The starting design is an 86-residue minibinder whose two helices lie along a helical stretch of pyrroline-5-carboxylate reductase from Alphaproteobacteria.

Target: MNGEFMSESSSKLFSKLTDMLSETAGAASGVKKEIEVIVRSQVEKILNDFEVIQRDEFEVIKEMLINEKEKNMALEKKLNELENKLKKTKQTK

Starting design: MSRRELIRETEQFLRSAEQTRRDLAQLLRRAEAFRDEVRASASGDSPASRELVREIRSLLRSARRRDRNVEELQRRAEAILARARA

Predicted complex (target, then binder):
Amino acid sequence: MNGEFMSESSSKLFSKLTDMLSETAGAASGVKKEIEVIVRSQVEKILNDFEVIQRDEFEVIKEMLINEKEKNMALEKKLNELENKLKKTKQTK
Amino acid sequence: MSRRELIRETEQFLRSAEQTRRDLAQLLRRAEAFRDEVRASASGDSPASRELVREIRSLLRSARRRDRNVEELQRRAEAILARARA
């Protein structure tokens, strides 16, 4: 994963975590829980967005490959046609 | 579609793309041999033969383009596969 890609979101999360830790060390159980929820929520969102993007891209390249196969079949048919043009010489037997 | 399912489907995609490139390679070899046969024939300089050679060359350009396009799709699929496995 490119660290630059996530730097803005990570920077805001880091600032929020730093603020929460600076406010109190004595409320560690509650602050730890809040940090865990924030981090878990952000990770889950990033993973879901990433999975959606990957599936969308896969569907696109899948359709593009089908199109290329159809074009390849058309080229094969065209070559058969060109070969038949040469072979249209009548056989004299 | 689960992460494992995406991996499996992308692997199948790569195999299918590789087979398509093998088919294109065969088509290219066949078309090149046919072009050479037409040019070597006794009537190879005729207007009909020159027209046929031009059509074969157009087909060759198209087939090479298809091969490059499929190669790019393979690279994109390899990137998806690498990310899904990370």
């Amino acid at each position: 994963m490119n660290g630059e890609f996530m730097s803005e979101s990570s920077s805001k999360l880091f600032s929020k975590l730093t603020d929460m830790l600076s406010e109190t060390a004595g409320a560690a159980s509650g602050v730890k829980k809040e940090i865990e929820v924030i981090v878990r929520s952000q990770v889950e969102k990033i993973l879901n967005d990433f999975e959606v993007i990957q599936r969308d891209e896969f569907e696109v390249i899948k359709e593009m490959l089908i199109n290329e196969k159809e074009k390849n079949m058309a080229l094969e048919k065209k070559l058969n046609e060109l070969e038949n043009k040469l072979k249209k010489t009548k056989q004299t037997k | 579609m689960s992460r494992r399912e995406l991996i499996r489907e992308t692997e199948q995609f790569l195999r299918s793309a590789e087979q398509t490139r093998r088919d294109l390679a065969q088509l290219l070899r066949r078309a090149e041999a046919f072009r050479d046969e037409v040019r070597a024939s006794a009537s190879g300089d005729s207007p009909a033969s020159r027209e046929l050679v031009r059509e074969i060359r157009s087909l060759l350009r198209s087939a090479r383009r298809r091969d490059r396009n499929v190669e790019e799709l393979q690279r994109r699929a390899e990137a998806i596969l690498a990310r899904a496995r990370a």

Binder Phe13 and Leu73 cover the target's hydrophobic patch around Ile61 and Leu65, while binder Leu27, Phe34, Leu52 and Leu59 meet a strip of target leucines from Leu75 to Leu86. Salt bridges line the edges. All structures and binding outcomes here are computed, not measured. Each round mutates the parent, the best binder so far.

## Round 1: R3T + R76K

The R3T + R76K variant's predicted binding parallels the parent's. Position 3 only grazes the target with either side chain. Lys76 still rests on target Ile61 but loses the arginine's salt bridge to target Glu57, suggesting that this bridge is dispensable.

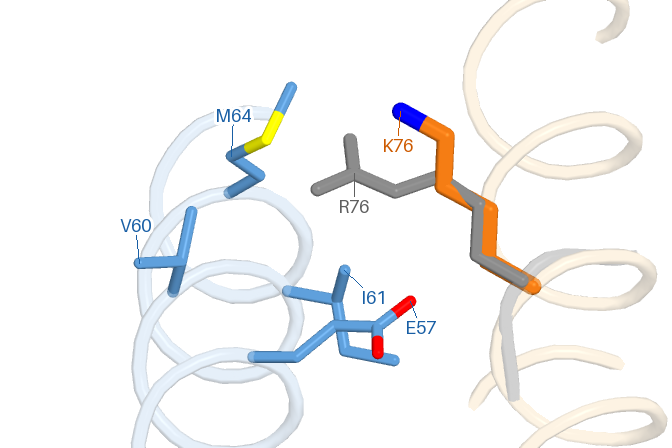
R76K near target Glu57 and Ile61, with the old side chain gray, the new one orange and target residues blue. Each close-up shows one of several predicted models, with close polar atoms joined by dashes; only those that persist from model to model count as bonds in the text.

## Round 2: M1V + F34I + L73A

Introduce M1V + F34I + L73A and predicted binding holds steady. Val1 loses a backbone hydrogen bond to target Arg55, and Ala73 gives up most of the leucine's packing. Ile34 trades target Leu82 and Leu86 for Leu79. Binder Glu37 gains contacts with target Leu86 and Lys90, possibly offsetting the losses.

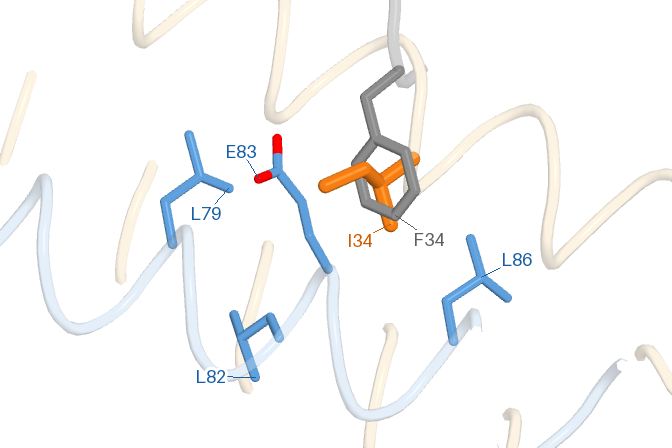
F34I beside target Leu79, Leu82, Glu83 and Leu86.

## Round 3: L73D + I80L

With L73D + I80L in place, the model has the target engaged less well than by the parent. The binder shifts, leaving Asp73 near the like-charged target Glu76 and moving position 80 from target Phe58 to Leu82 and Leu86. Burying a carboxylate in the hydrophobic patch that Leu73 occupied is probably costly.

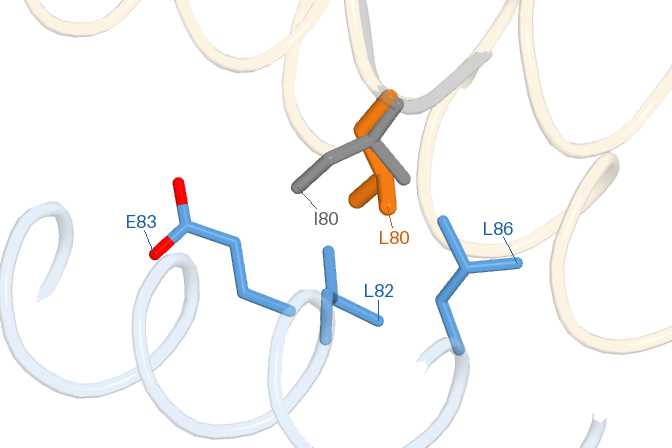
I80L by target Leu82, Glu83 and Leu86, with the old binder overlaid on the new pose.

## Round 4: I80L + A84H

The I80L + A84H variant is predicted to match the parent. Leu80 keeps the packing on target Glu57 and Phe58, and His84 adds a hydrogen bond to target Gln54 without evident benefit. Leucine's tolerance here points to Asp73 as the problem in round 3.

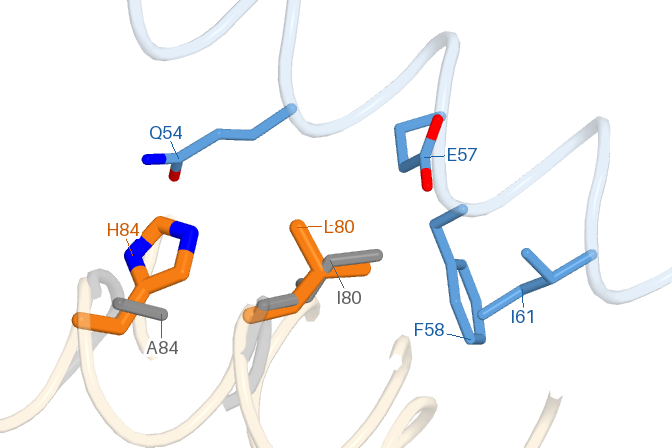
I80L and A84H near target Gln54, Glu57, Phe58 and Ile61.

## Round 5: A31Y + E55Q

Introduce A31Y + E55Q and the result is a decline in predicted binding. The model cannot place the binder reliably. Tyrosine may be too bulky where Ala31 meets target Leu79, and neutral glutamine cannot reproduce Glu55's salt bridges to target Lys78 and Lys85.

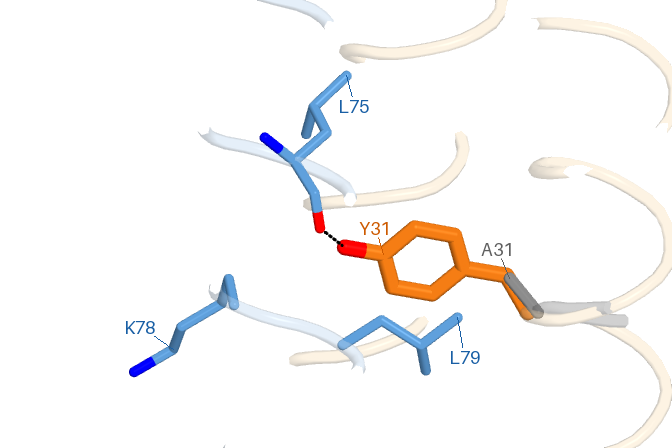
A31Y near target Leu75, Lys78 and Leu79.

## Round 6: F34L + A77G

With F34L + A77G in place, predicted engagement is far better, and this variant becomes the parent. Leu34 meets the same target residues as phenylalanine: Leu82, Glu83 and Leu86. Gly77, like alanine, only brushes target Ile61. Binder Glu37 now packs against target Leu86 and pairs with Lys90.

Leucine may fit the target's leucine strip more neatly, but neither mutation is tested alone. Similar Glu37 contacts brought no net gain in round 2, so contacts do not fully explain the jump.

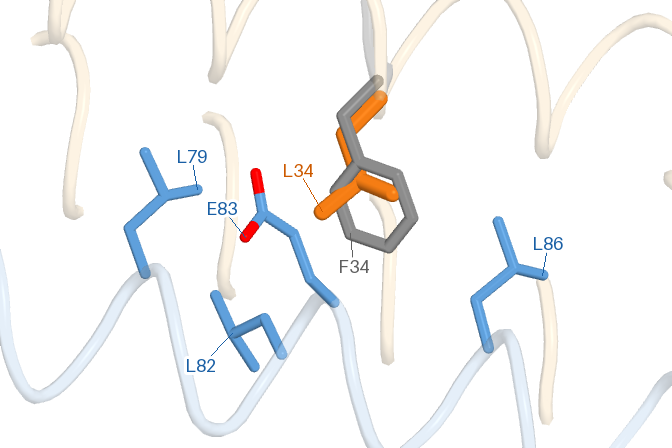
F34L beside target Leu79, Leu82, Glu83 and Leu86.

## Round 7: A17V + I56V

The A17V + I56V variant's computed binding is level with the parent's. Val17 takes over alanine's contact with target Leu65, and position 56 remains barely in reach of target Leu82. Both sites seem to accept modest changes in hydrophobic size.

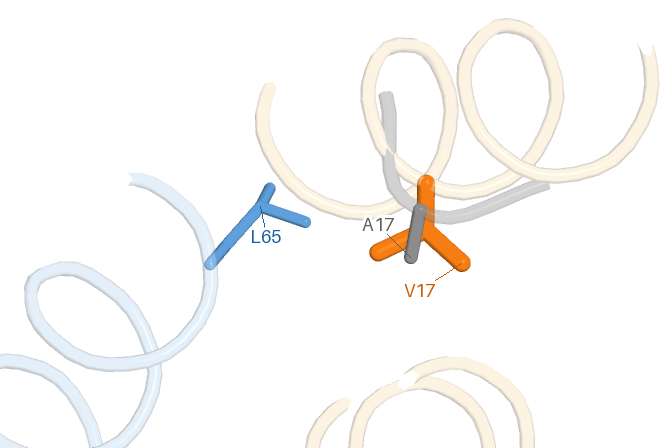
A17V next to target Leu65.

## Round 8: L34Q + A63L

Introduce L34Q + A63L and predicted binding falls sharply. No dependable pose emerges. A polar amide is probably a poor substitute for Leu34 against target Leu82 and Leu86, though the extra bulk at position 63, formerly just touching target Leu75, could also interfere.

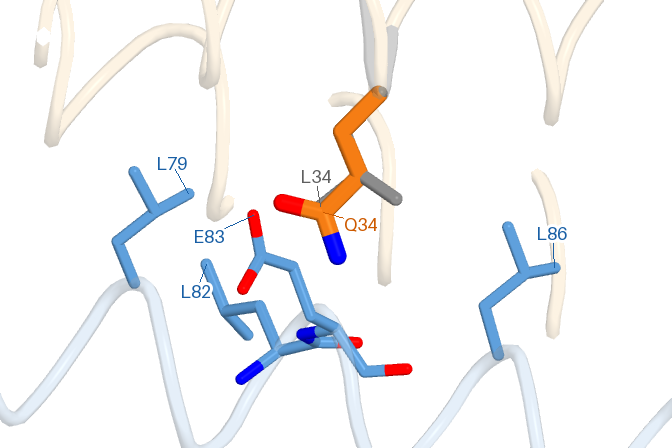
L34Q near target Leu79, Leu82 and Leu86, with the variant overlaid on the parent's pose.

## Round 9: T10N + F13M + N69R

With T10N + F13M + N69R in place, the target is expected to be held about as well as by the parent. Asn10 stays on target Phe58. Met13 retains phenylalanine's contacts except target Leu65, so an aromatic ring seems optional. Arg69 turns a hydrogen bond with target Glu68 into a salt bridge.

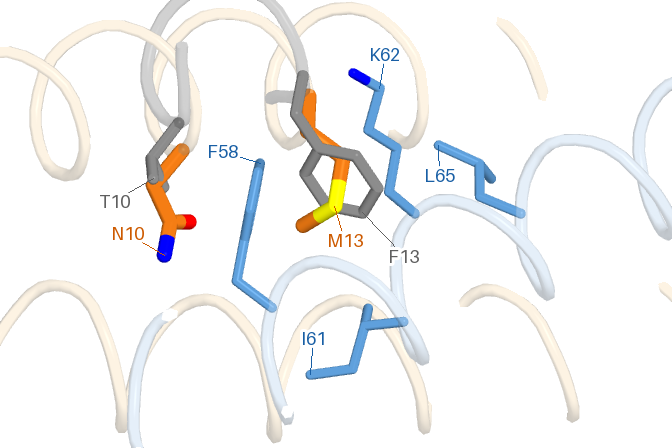
F13M and T10N against target Phe58, Ile61, Lys62 and Leu65.

## Round 10: A31Q + E37D + E55D

The A31Q + E37D + E55D variant underperforms the parent in prediction. The binder relocates: Gln31 meets target Ile61 instead of Leu79, Asp37 loses target Lys90, and Asp55 pairs with target Arg55. The shorter acids may reach their original lysine partners poorly, or glutamine may crowd Leu79.

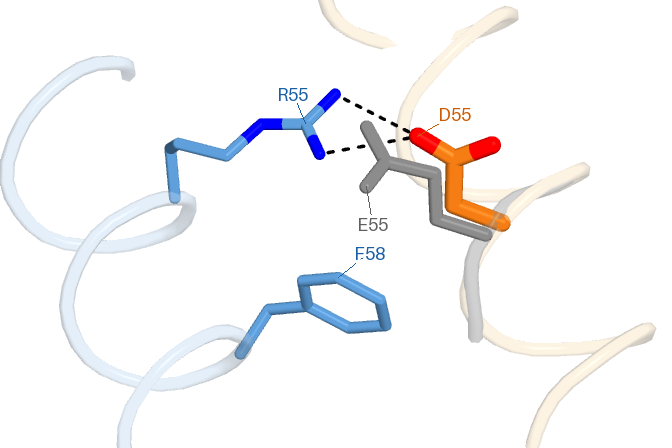
E55D by target Arg55 and Phe58, with the old binder overlaid on the new pose.

## Round 11: L6I + L52F

Introduce L6I + L52F and computed binding drops steeply. The binder's placement becomes uncertain. In the parent, Leu6 lies on target Phe58 and Leu52 on target Leu82 and Leu86. Both replacements are hydrophobic, so shape is the likelier issue, whether isoleucine's branching or phenylalanine's bulk.

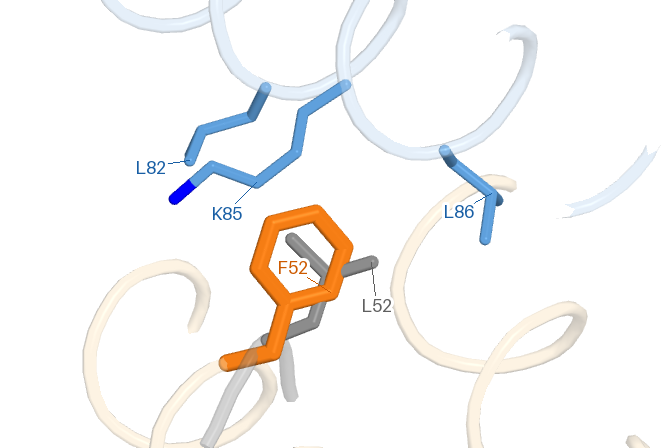
L52F near target Leu82, Lys85 and Leu86.

## Round 12: E9I + E55D + R66Y

With E9I + E55D + R66Y in place, modelled engagement is comparable to the parent's. The pose differs, however. Ile9 meets target Leu82 instead of Phe58, Asp55 again finds target Arg55, and Tyr66 lies on target Leu65 and Lys69 without arginine's bridge to Glu68. The tie says little about these substitutions in the original pose.

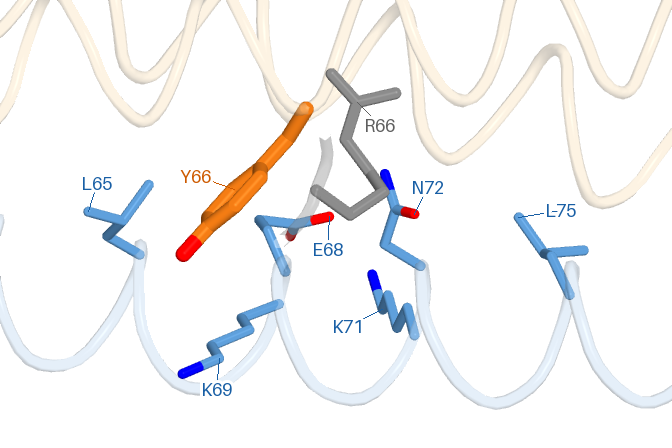
R66Y among target Leu65, Glu68, Lys69 and Asn72.

## Round 13: L34F + L52M + R83Y

The L34F + L52M + R83Y variant is predicted to fall far short of the parent. In a rearranged complex, Phe34 sits by target Phe58 and Ile61, Met52 has no stable contact, and Tyr83 moves from target Phe50 to Leu86 and Lys90. Reverting position 34 may undo the earlier gain, and this is another large loss involving Leu52.

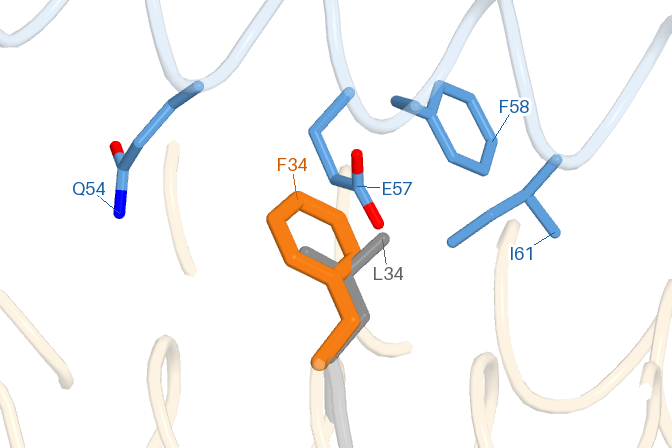
L34F by target Gln54, Glu57, Phe58 and Ile61, with the old binder overlaid on the new pose.

## Round 14: R30L + N69I

Introduce R30L + N69I and predicted binding barely shifts. Leu30 gives up arginine's bridges to target Glu76 and Glu83, settling on Ile61 and Met64 in another pose. Ile69 loses target Glu68. The polar originals may help set the binder's position along the helix.

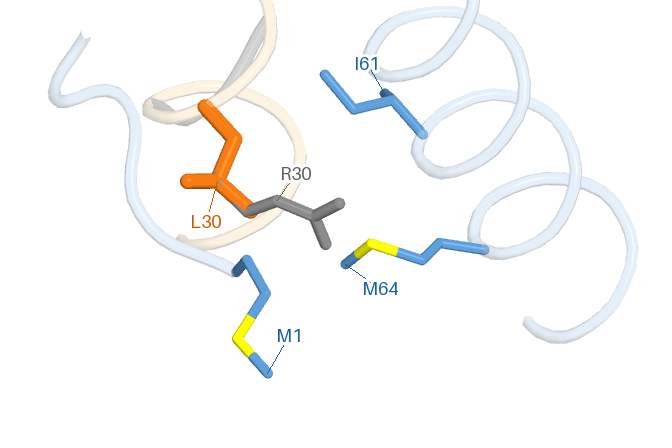
R30L by target Ile61 and Met64, with the old binder overlaid on the new pose.

## Round 15: R66A + R76H

With R66A + R76H in place, predicted engagement is far weaker. The salt bridges to target Glu68 and Glu57 vanish and the binder moves, putting Ala66's backbone by target Asn72 and His76 on Leu79. Since round 1 tolerated losing the Glu57 bridge, Ala66 is the likelier cause.

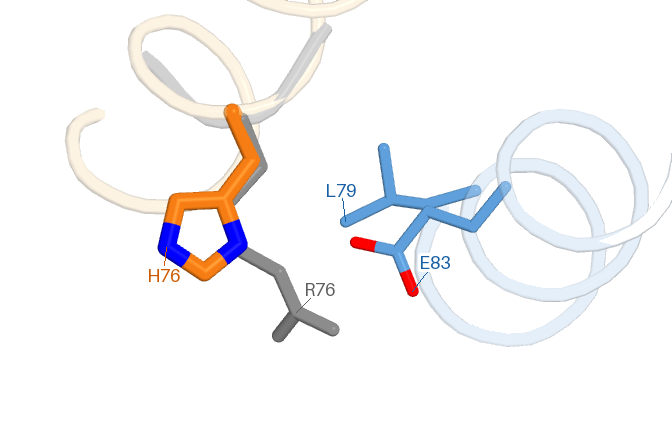
R76H by target Leu79 and Glu83, with the old binder overlaid on the new pose.

## Round 16: E55Y + L73W

The E55Y + L73W variant's modelled binding trails the parent's. The pose changes, with Tyr55 leaving the target's lysines for Phe58 and Trp73 moving to target Leu75 and Leu79. Position 73 tolerated alanine, but tryptophan may overfill its site by target Ile61.

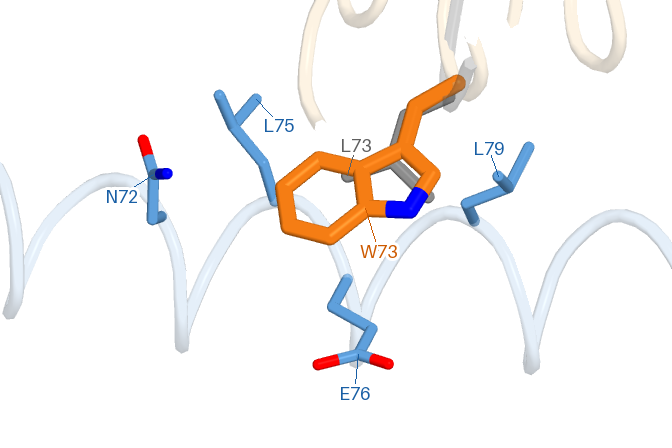
L73W by target Asn72, Leu75, Glu76 and Leu79, with the old binder overlaid on the new pose.

## Round 17: S16D + R66H

Introduce S16D + R66H and predicted binding declines sharply. Asp16 loses serine's hydrogen bond to target Lys69, and His66 offers target Glu68 a hydrogen bond instead of a salt bridge. Arginine's reach and charge probably matter in this pose, as the only replacement to hold level, tyrosine, came with a different one.

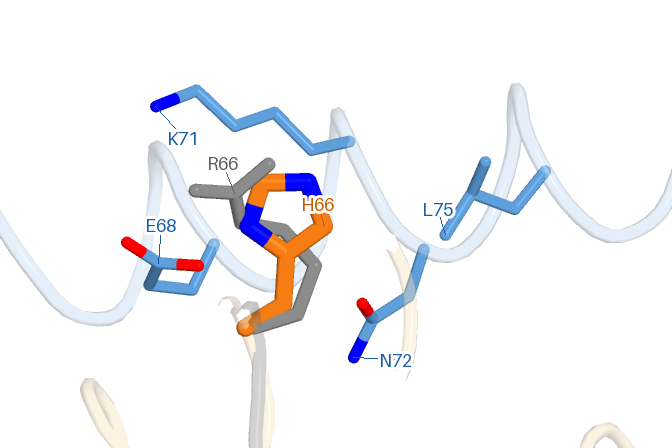
R66H among target Glu68, Lys71, Asn72 and Leu75.

## Round 18: S2P + S43D + S62D

With S2P + S43D + S62D in place, the target is predicted to be engaged better than by the parent, and these mutations are kept. Pro2 stays peripheral, and Asp62 retains serine's contact with target Leu75. Loop position 43, previously without a steady partner, now pairs with target Lys93. Binder Leu6 and Glu9 also gain contacts with target Arg55. The new salt bridges plausibly help, though no mutation is isolated.

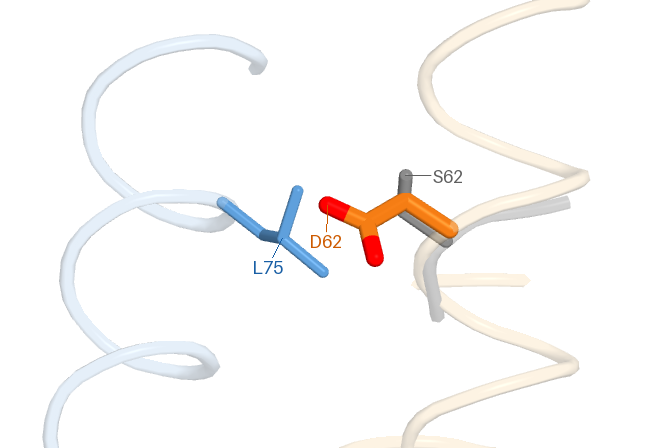
S62D next to target Leu75.

## The final design

The best design combines S2P + F34L + S43D + S62D + A77G. It has a confidently modelled interface and is predicted to bind far better than the start.

Final design: MPRRELIRETEQFLRSAEQTRRDLAQLLRRAEALRDEVRASADGDSPASRELVREIRSLLRDARRRDRNVEELQRRGEAILARARA

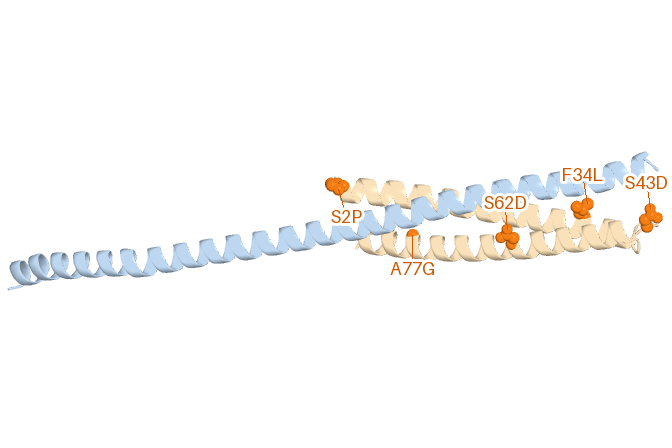
The final complex, with the target pale blue, the binder pale orange and side chains that differ from the start as orange spheres.

## What the target wants

The predictions favor hydrophobic coverage of two regions. Binder positions 6, 13, 73 and 80 cover the patch spanning target Phe58, Ile61 and Leu65, with some freedom at the last three. Binder Leu27, Ala31, Leu34, Leu52 and Leu59 follow the target's leucine strip, where leucine at 34 and 52 and a small residue at 31 fare best.

Along the edges, they favor complementary charges: binder Arg66 facing target Glu68, Arg30 facing Glu76 and Glu83, and acids at binder positions 37, 43 and 55 facing target Lys90, Lys93 and Lys85, respectively.

They argue against glutamine at 34, charge or great bulk at 73, larger residues at 31, and replacing Leu52 or shortening Arg66. These cautions are inferences, since each of those changes came with other mutations.